Side-chain replacements in a nanobody against a transcriptional regulator

Target, a transcriptional regulator (possibly one domain of it): MMNKAIKKAIKIAGSQKKLADLCGVKQPTVWRWLHGGGITFRYLKSIVESSGGEIKPHELNKDFENLTKFLKQN

Starting nanobody, numbered sequentially along the chain: EVQLVESGGGLVQPGGSLTLSCAASGFTFSSADMAWYRQAPGKKRELVAGIDSDGNYDYMDSVKGRFTISRDNAKNSVYLQMNSLRAEDTAVYYCAAQLDNPDDELYWGQGTLVTVSS

Backbone model:
């Protein structure tokens, strides 16, 4: 049930608390993200930026991936 | 030795309430991030709620608005107040602790059974 992209983001940031600080949230929110809790769009930018671009927005949010595919096809 | 001991489980009717407690020992509780997980029969263990050392908290969507996590550092305890219980809340509930070091490792209690049945 782990979100692999969030696990990678935590490793890049150094800890759950460090990722939380970079994203403007608290550790339990990162804990929730790691266990498959929803990630609202407002945090996708900060998570991607915390990784220096190694993590892509579609890796964090299936709905974002679907929307991106839809927009590219139109 | 890290020990987490859950209590407060039992049989309750739908719409009822229970308070779970977790007594902790063997580590610096005030510095630990704590969580409740649950495991229903035939399902994987899932996060329910978390509370960090500073008292910030978050909930999985399935329990938000019905469950409240809290901690009392003086008693080395974490609690889960469960209101408006439903049949799908039936599970073994586990206390979990994340200490200062590994971001992947959790210490677990033995669990306490909550059964919601009419």
């Amino acid at each position: 049930m782990m979100n692999k992209a969030i696990k990678k983001a935590i490793k890049i940031a150094g800890s759950q608390k460090k990722l939380a600080d970079l994203c403007g949230v608290k550790q339990p929110t990162v804990w929730r993200w790691l266990h498959g809790g929803g990630i609202t769009f407002r945090y996708l930018k900060s998570i991607v930026e915390s990784s220096g671009g190694e993590i892509k927005p579609h890796e964090l949010n299936k709905d974002f991936e679907n929307l991106t595919k839809f927009l590219k096809q139109n | 030795e890290v020990q987490l001991v859950e209590s407060g489980g039992g049989l309750v009717q739908p719409g009822g309430s229970l308070t779970l407690s977790c007594a902790a020992s063997g580590f610096t509780f005030s510095s630990a991030d704590m969580a409740w997980y649950r495991q229903a029969p035939g399902k994987k263990r899932e996060l329910v709620a978390g509370i960090d050392s500073d008292g910030n908290y978050d909930y999985m969507d399935s329990v938000k608005g019905r469950f409240t996590i809290s901690r009392d550092n003086a008693k080395n305890s974490v609690y889960l107040q469960m209101n408006s219980l439903r049949a799908e809340d039936t599970a073994v509930y586990y206390c979990a602790a994340q200490l200062d070091n590994p971001d992947d490792e959790l210490y677990w209690g033995q669990g306490t059974l909550v059964t919601v049945s009419s």

Every effect on binding described here comes from computed structures and a computed assessment of the interface, with nothing measured in the lab.

1. N56->T, in the nanobody's CDR2, comes out behind the starting design in the prediction. N56 rests against target K26, and with threonine there the complex cannot be modelled reliably. Threonine branches close to the backbone, which may make it a poorer fit alongside the lysine.

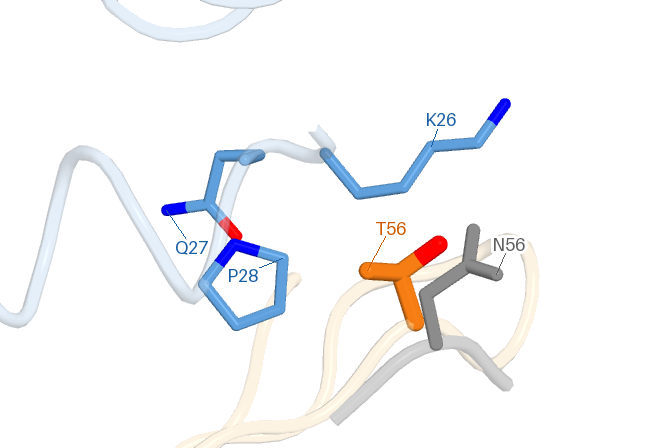
N56->T overlaid on the earlier pose near target K26, Q27 and P28, with the old side chain gray, the new one orange and target residues blue. The close-ups each come from a single predicted structure, whose polar contacts are dashed; the text counts only contacts that most of the models share.

2. D33->T, in CDR1, is predicted to weaken binding, so the starting design remains the running best. D33 forms a salt bridge with target K17 and lies against target Q27 and W31, whereas the mutant has no dependable placement. Threonine changes both charge and shape, and this comparison cannot say which matters.

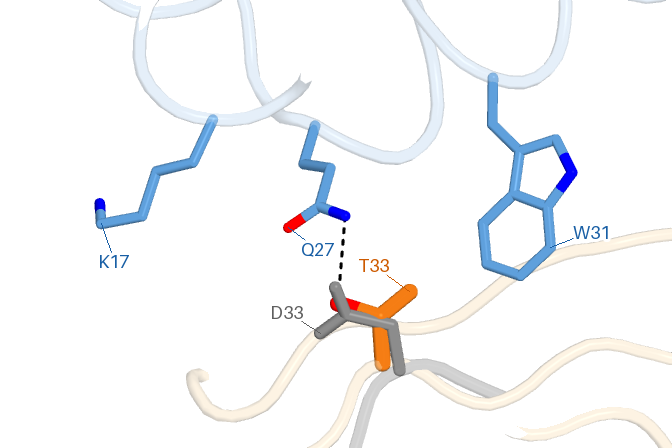
D33->T beside target K17, Q27 and W31.

3. D52->L, in CDR2, gives a poorer predicted binder. The aspartate sits against target P28, in a helix. Leucine might seem a natural partner for a nonpolar proline ring, but no convincing complex emerges. Its extra bulk or the loss of the carboxylate could be responsible.

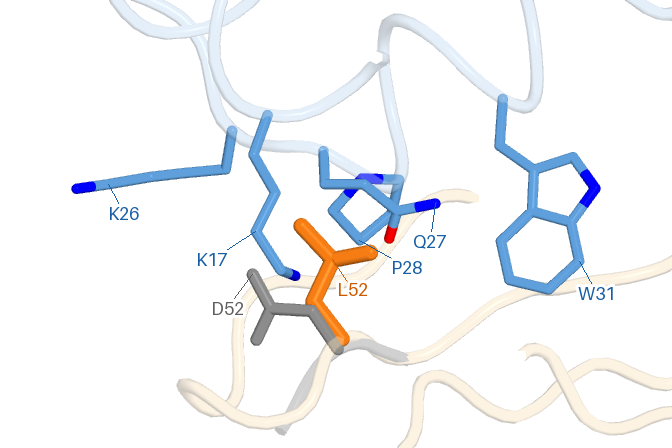
D52->L overlaid on the earlier pose, with target K17, K26, Q27, P28 and W31.

4. N56->E falls behind the running best in the prediction. Since N56 touches target K26, a glutamate could in principle add a salt bridge, but the mutant's placement is too uncertain to show one. Together with the threonine result, this suggests that asparagine's size and neutral amide suit the spot.

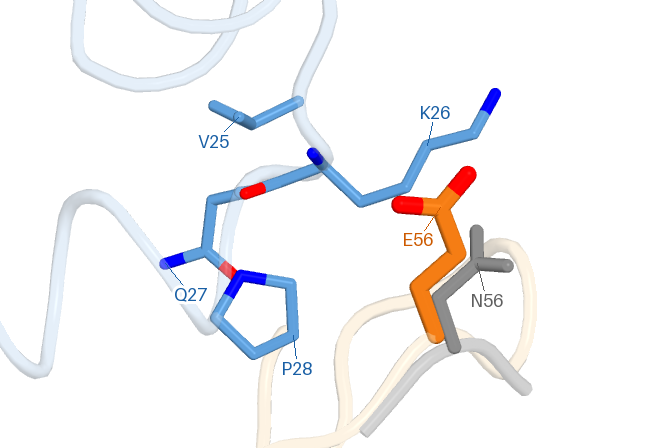
N56->E superimposed on the earlier pose near target V25, K26, Q27 and P28.

5. With G50->Y, in CDR2, predicted binding weakens. G50 only grazes target P28, and the tyrosine version finds no well-defined position on the target. The likely inference is that a large aromatic ring needs more room than this part of the interface offers.

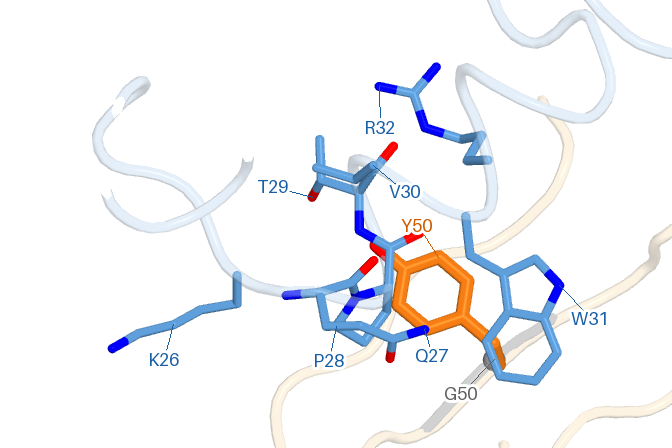
G50->Y overlaid on the earlier pose, with the target stretch from K26 to R32.

6. Y57->R, also in CDR2, is a poorer predicted binder. Y57 makes just glancing contact with target P28, yet the arginine mutant cannot be placed reliably. So light a contact does not explain the result, though the tyrosine may help support the nanobody's own structure.

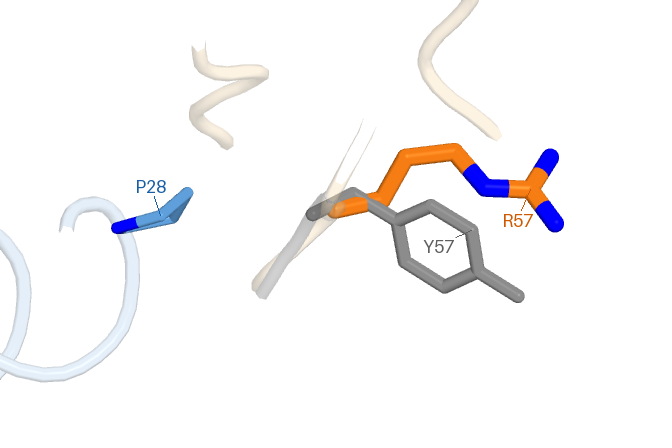
Y57->R superimposed on the earlier pose beside target P28.

7. D103->L, in CDR3, comes out behind in the prediction. D103 has no consistent contact with the target, and the leucine version yields no trustworthy complex. The contacts offer no explanation, although exchanging a charged loop residue for a greasy one might alter the loop's shape.

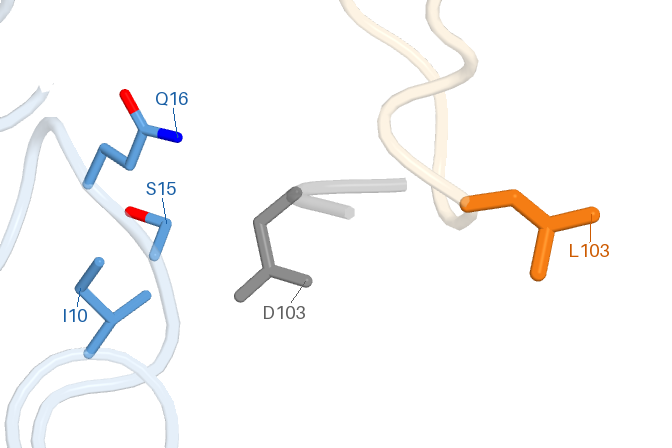
D103->L overlaid on the earlier pose, with target I10, S15 and Q16.

8. D58->H, in CDR2, is predicted to weaken binding, leaving the starting design as the running best. D58 nestles against target P28, T29 and R32, hydrogen bonding to T29 and forming a salt bridge with R32. With histidine, the binding arrangement becomes uncertain. A bulkier, mostly neutral ring probably cannot stand in for a carboxylate that serves both a hydroxyl and an arginine.

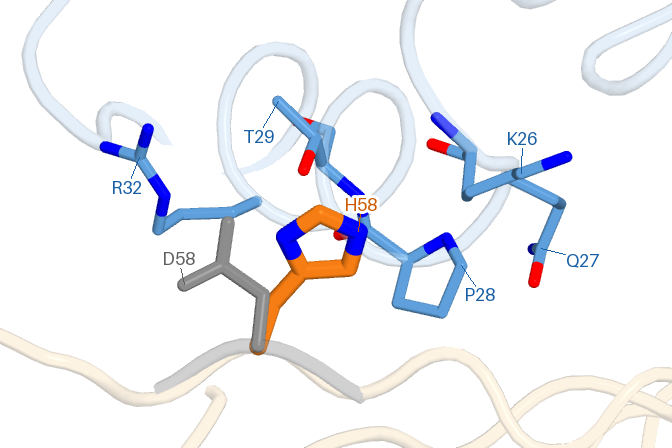
D58->H superimposed on the earlier pose among target K26, Q27, P28, T29 and R32.

9. D33->N comes out far ahead in the prediction and becomes the running best. N33 stays against target Q27 and W31 but gives up the salt bridge to target K17. The nanobody shifts on the target, and its CDR3 residue Q98 gains a hydrogen bond to target Q27. The salt bridge is evidently dispensable in the model. Asparagine keeps aspartate's shape without its charge, which may allow a better seating, while threonine's earlier setback now looks more like a matter of shape.

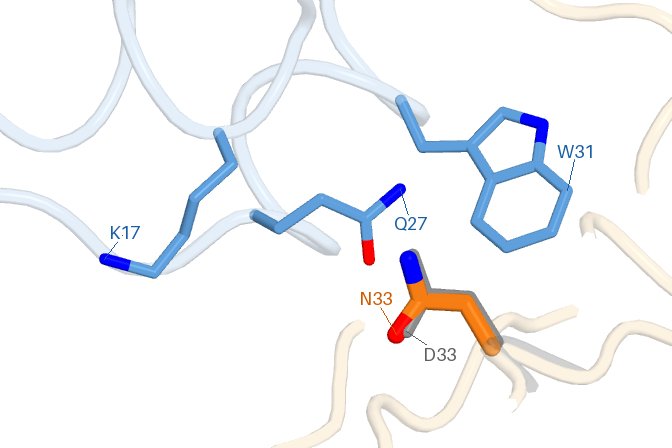
D33->N beside target K17, Q27 and W31.

10. D104->Y, in CDR3, is a poorer predicted binder than the running best, which now carries N33. Neither the aspartate nor the tyrosine holds a steady contact with the target. The ring therefore adds no lasting packing, and the contacts leave the decline unexplained.

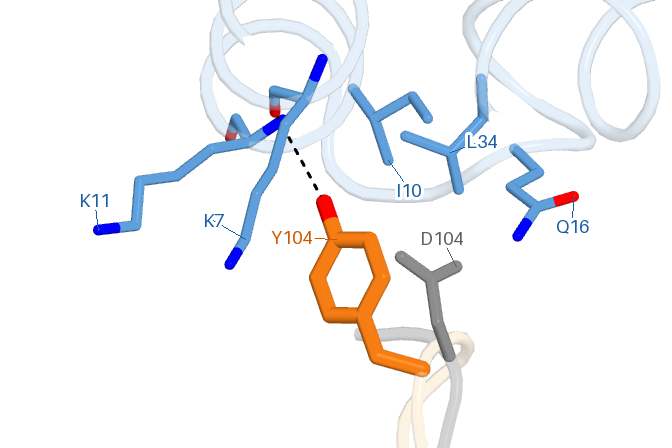
D104->Y with target K7, I10, K11, Q16 and L34.

11. I51->F, in CDR2, is predicted to weaken binding greatly. I51 merely brushes target P28, and the mutant has no reliable docked arrangement. This position usually points into a nanobody's core, so the larger ring may disturb the loop that presents binder residues D52, N56 and D58.

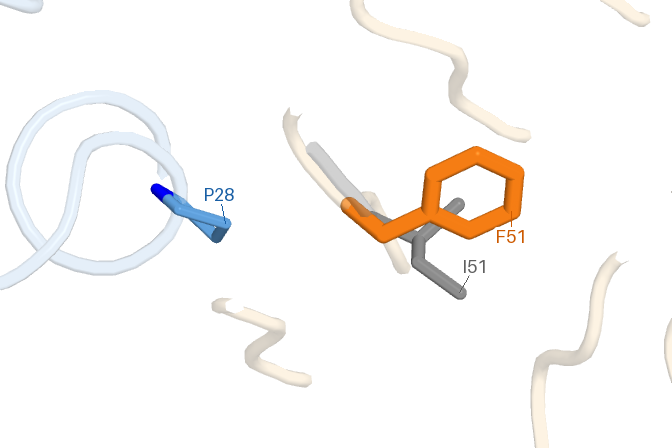
I51->F overlaid on the earlier pose beside target P28.

12. G50->A is predicted to strengthen binding and joins N33 in the running best. Where glycine only skims target P28 and W31, alanine packs against both. Its methyl group appears to fill a small gap by the proline and tryptophan rings. Read alongside G50->Y, this suggests room for a little nonpolar volume but too little for an aromatic side chain.

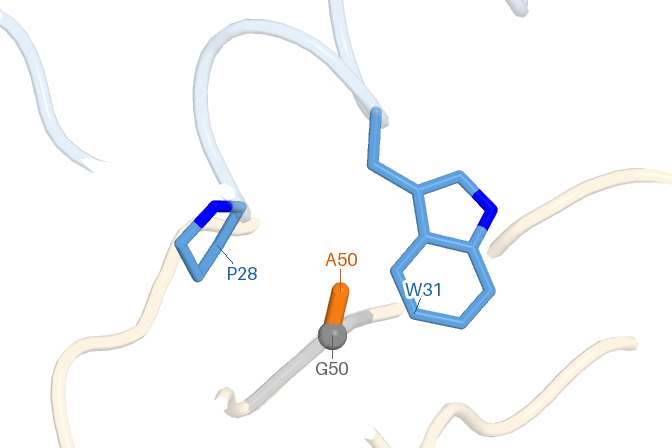
G50->A next to target P28 and W31.

13. D52->N lands behind the running best in the prediction. Both side chains rest on target P28, so the contacts show no reason for the difference. One possibility is that the negative charge helps at a distance, since the target is rich in lysine and arginine. The same exchange that helped at binder position 33 does not transfer here.

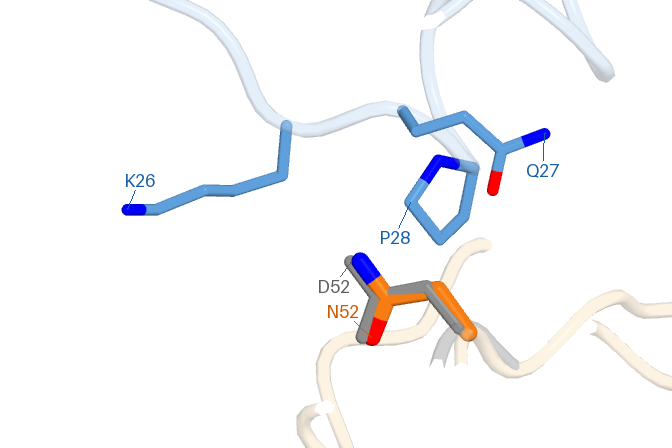
D52->N near target K26, Q27 and P28.

14. D52->Y makes a far poorer predicted binder. The aspartate's contact with target P28 gives way to a complex that cannot be modelled with confidence. Leucine, asparagine and tyrosine all remove the charge and all fare worse, and tyrosine probably adds crowding against the target helix. D52 stays.

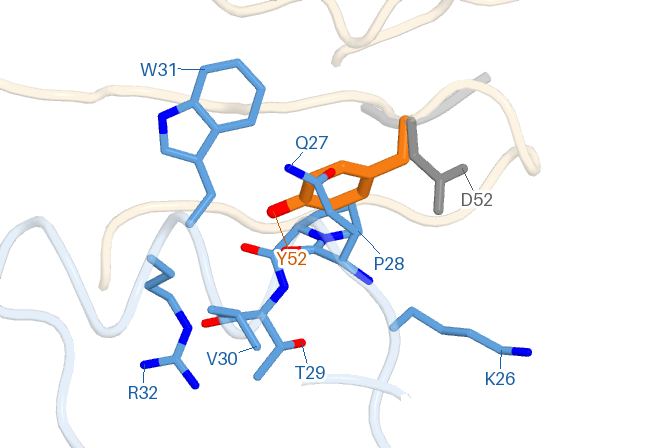
D52->Y superimposed on the earlier pose, with the target stretch from K26 to R32.

15. P102->Q, in CDR3, comes out ahead in the prediction and is carried forward with N33 and A50. Neither proline nor glutamine touches the target steadily, but other binder residues change their contacts. N101 now meets target K17, D104 meets target S15, and Q98 recovers the hydrogen bond to target Q16 seen in the starting design. Binder N33 loses its contact with target W31. Removing proline's backbone constraint plausibly lets CDR3 settle against this stretch of the target.

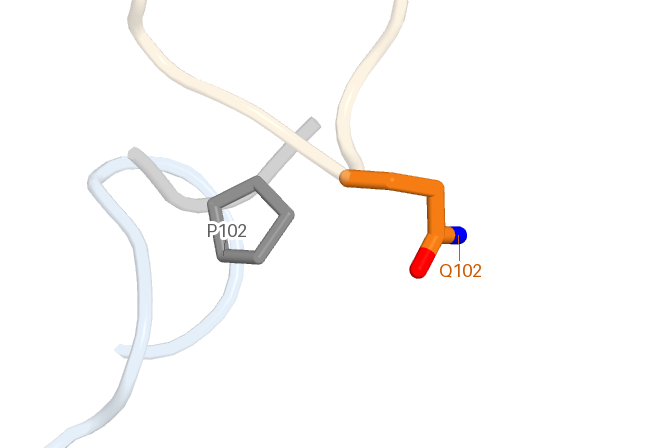
P102->Q with the old binder overlaid on the new pose and no target residue close enough to be drawn.

16. N101->W, in CDR3, is predicted to weaken binding and is not kept. N101 lies against target K17, whereas tryptophan finds no stable partner. Binder Q98 loses its hydrogen bond to target Q16, binder D104 leaves target S15, and framework M60 leaves target H35, although binder N33 regains target W31. The bulky ring seems to undo much of the loop arrangement that came with Q102.

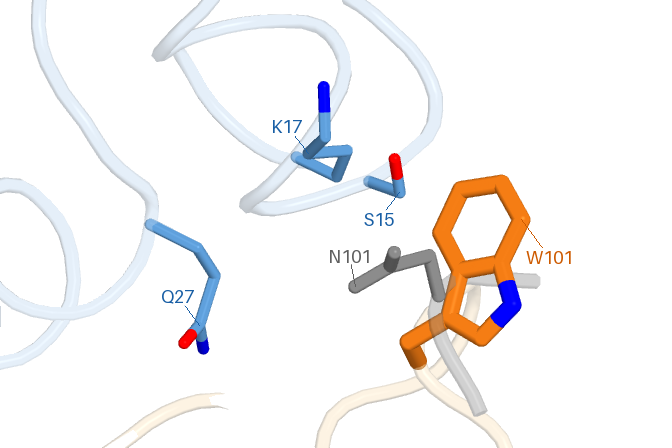
N101->W near target S15, K17 and Q27.

The best design overall is D33->N/G50->A/P102->Q, which comes out far ahead of the start in the prediction and has a confidently modelled interface.

Final sequence: EVQLVESGGGLVQPGGSLTLSCAASGFTFSSANMAWYRQAPGKKRELVAAIDSDGNYDYMDSVKGRFTISRDNAKNSVYLQMNSLRAEDTAVYYCAAQLDNQDDELYWGQGTLVTVSS

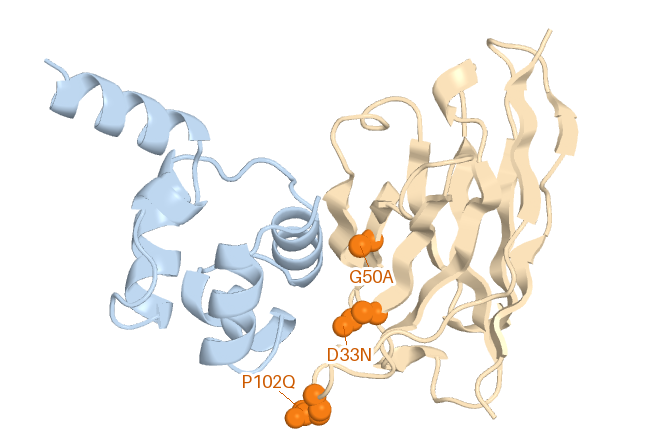
The whole final complex, with the target pale blue, the binder pale orange and the side chains from D33->N/G50->A/P102->Q as orange spheres.

The predictions favor a binder that fits closely around the target's helical residues Q27, P28, T29, W31, R32 and H35. Target W31 is surrounded by binder A35, L47, A50, Q98 and L106, and framework Y37 hydrogen bonds to target W31 and H35. Of those binder positions only 50 was varied, and alanine does best there. In CDR2, the preferred side chains are short and polar: aspartate at 58 for target T29 and R32, aspartate at 52 against target P28, and asparagine at 56 against target K26 and P28.

At binder position 33, the predictions prefer a neutral amide beside target Q27, even at the cost of a salt bridge. In CDR3 they favor glutamine over proline at 102, with Q98 hydrogen bonding to target Q16 and Q27, N101 resting on target K17, and D104 hydrogen bonding to the backbone of target Q16. They disfavor large aromatic replacements at binder positions 50, 51, 52, 101 and 104, loss of the aspartate at 52 or 58, threonine at 33 or 56, and glutamate at 56. They also favor keeping binder Y57 and D103, even though these make little or no direct contact with the target.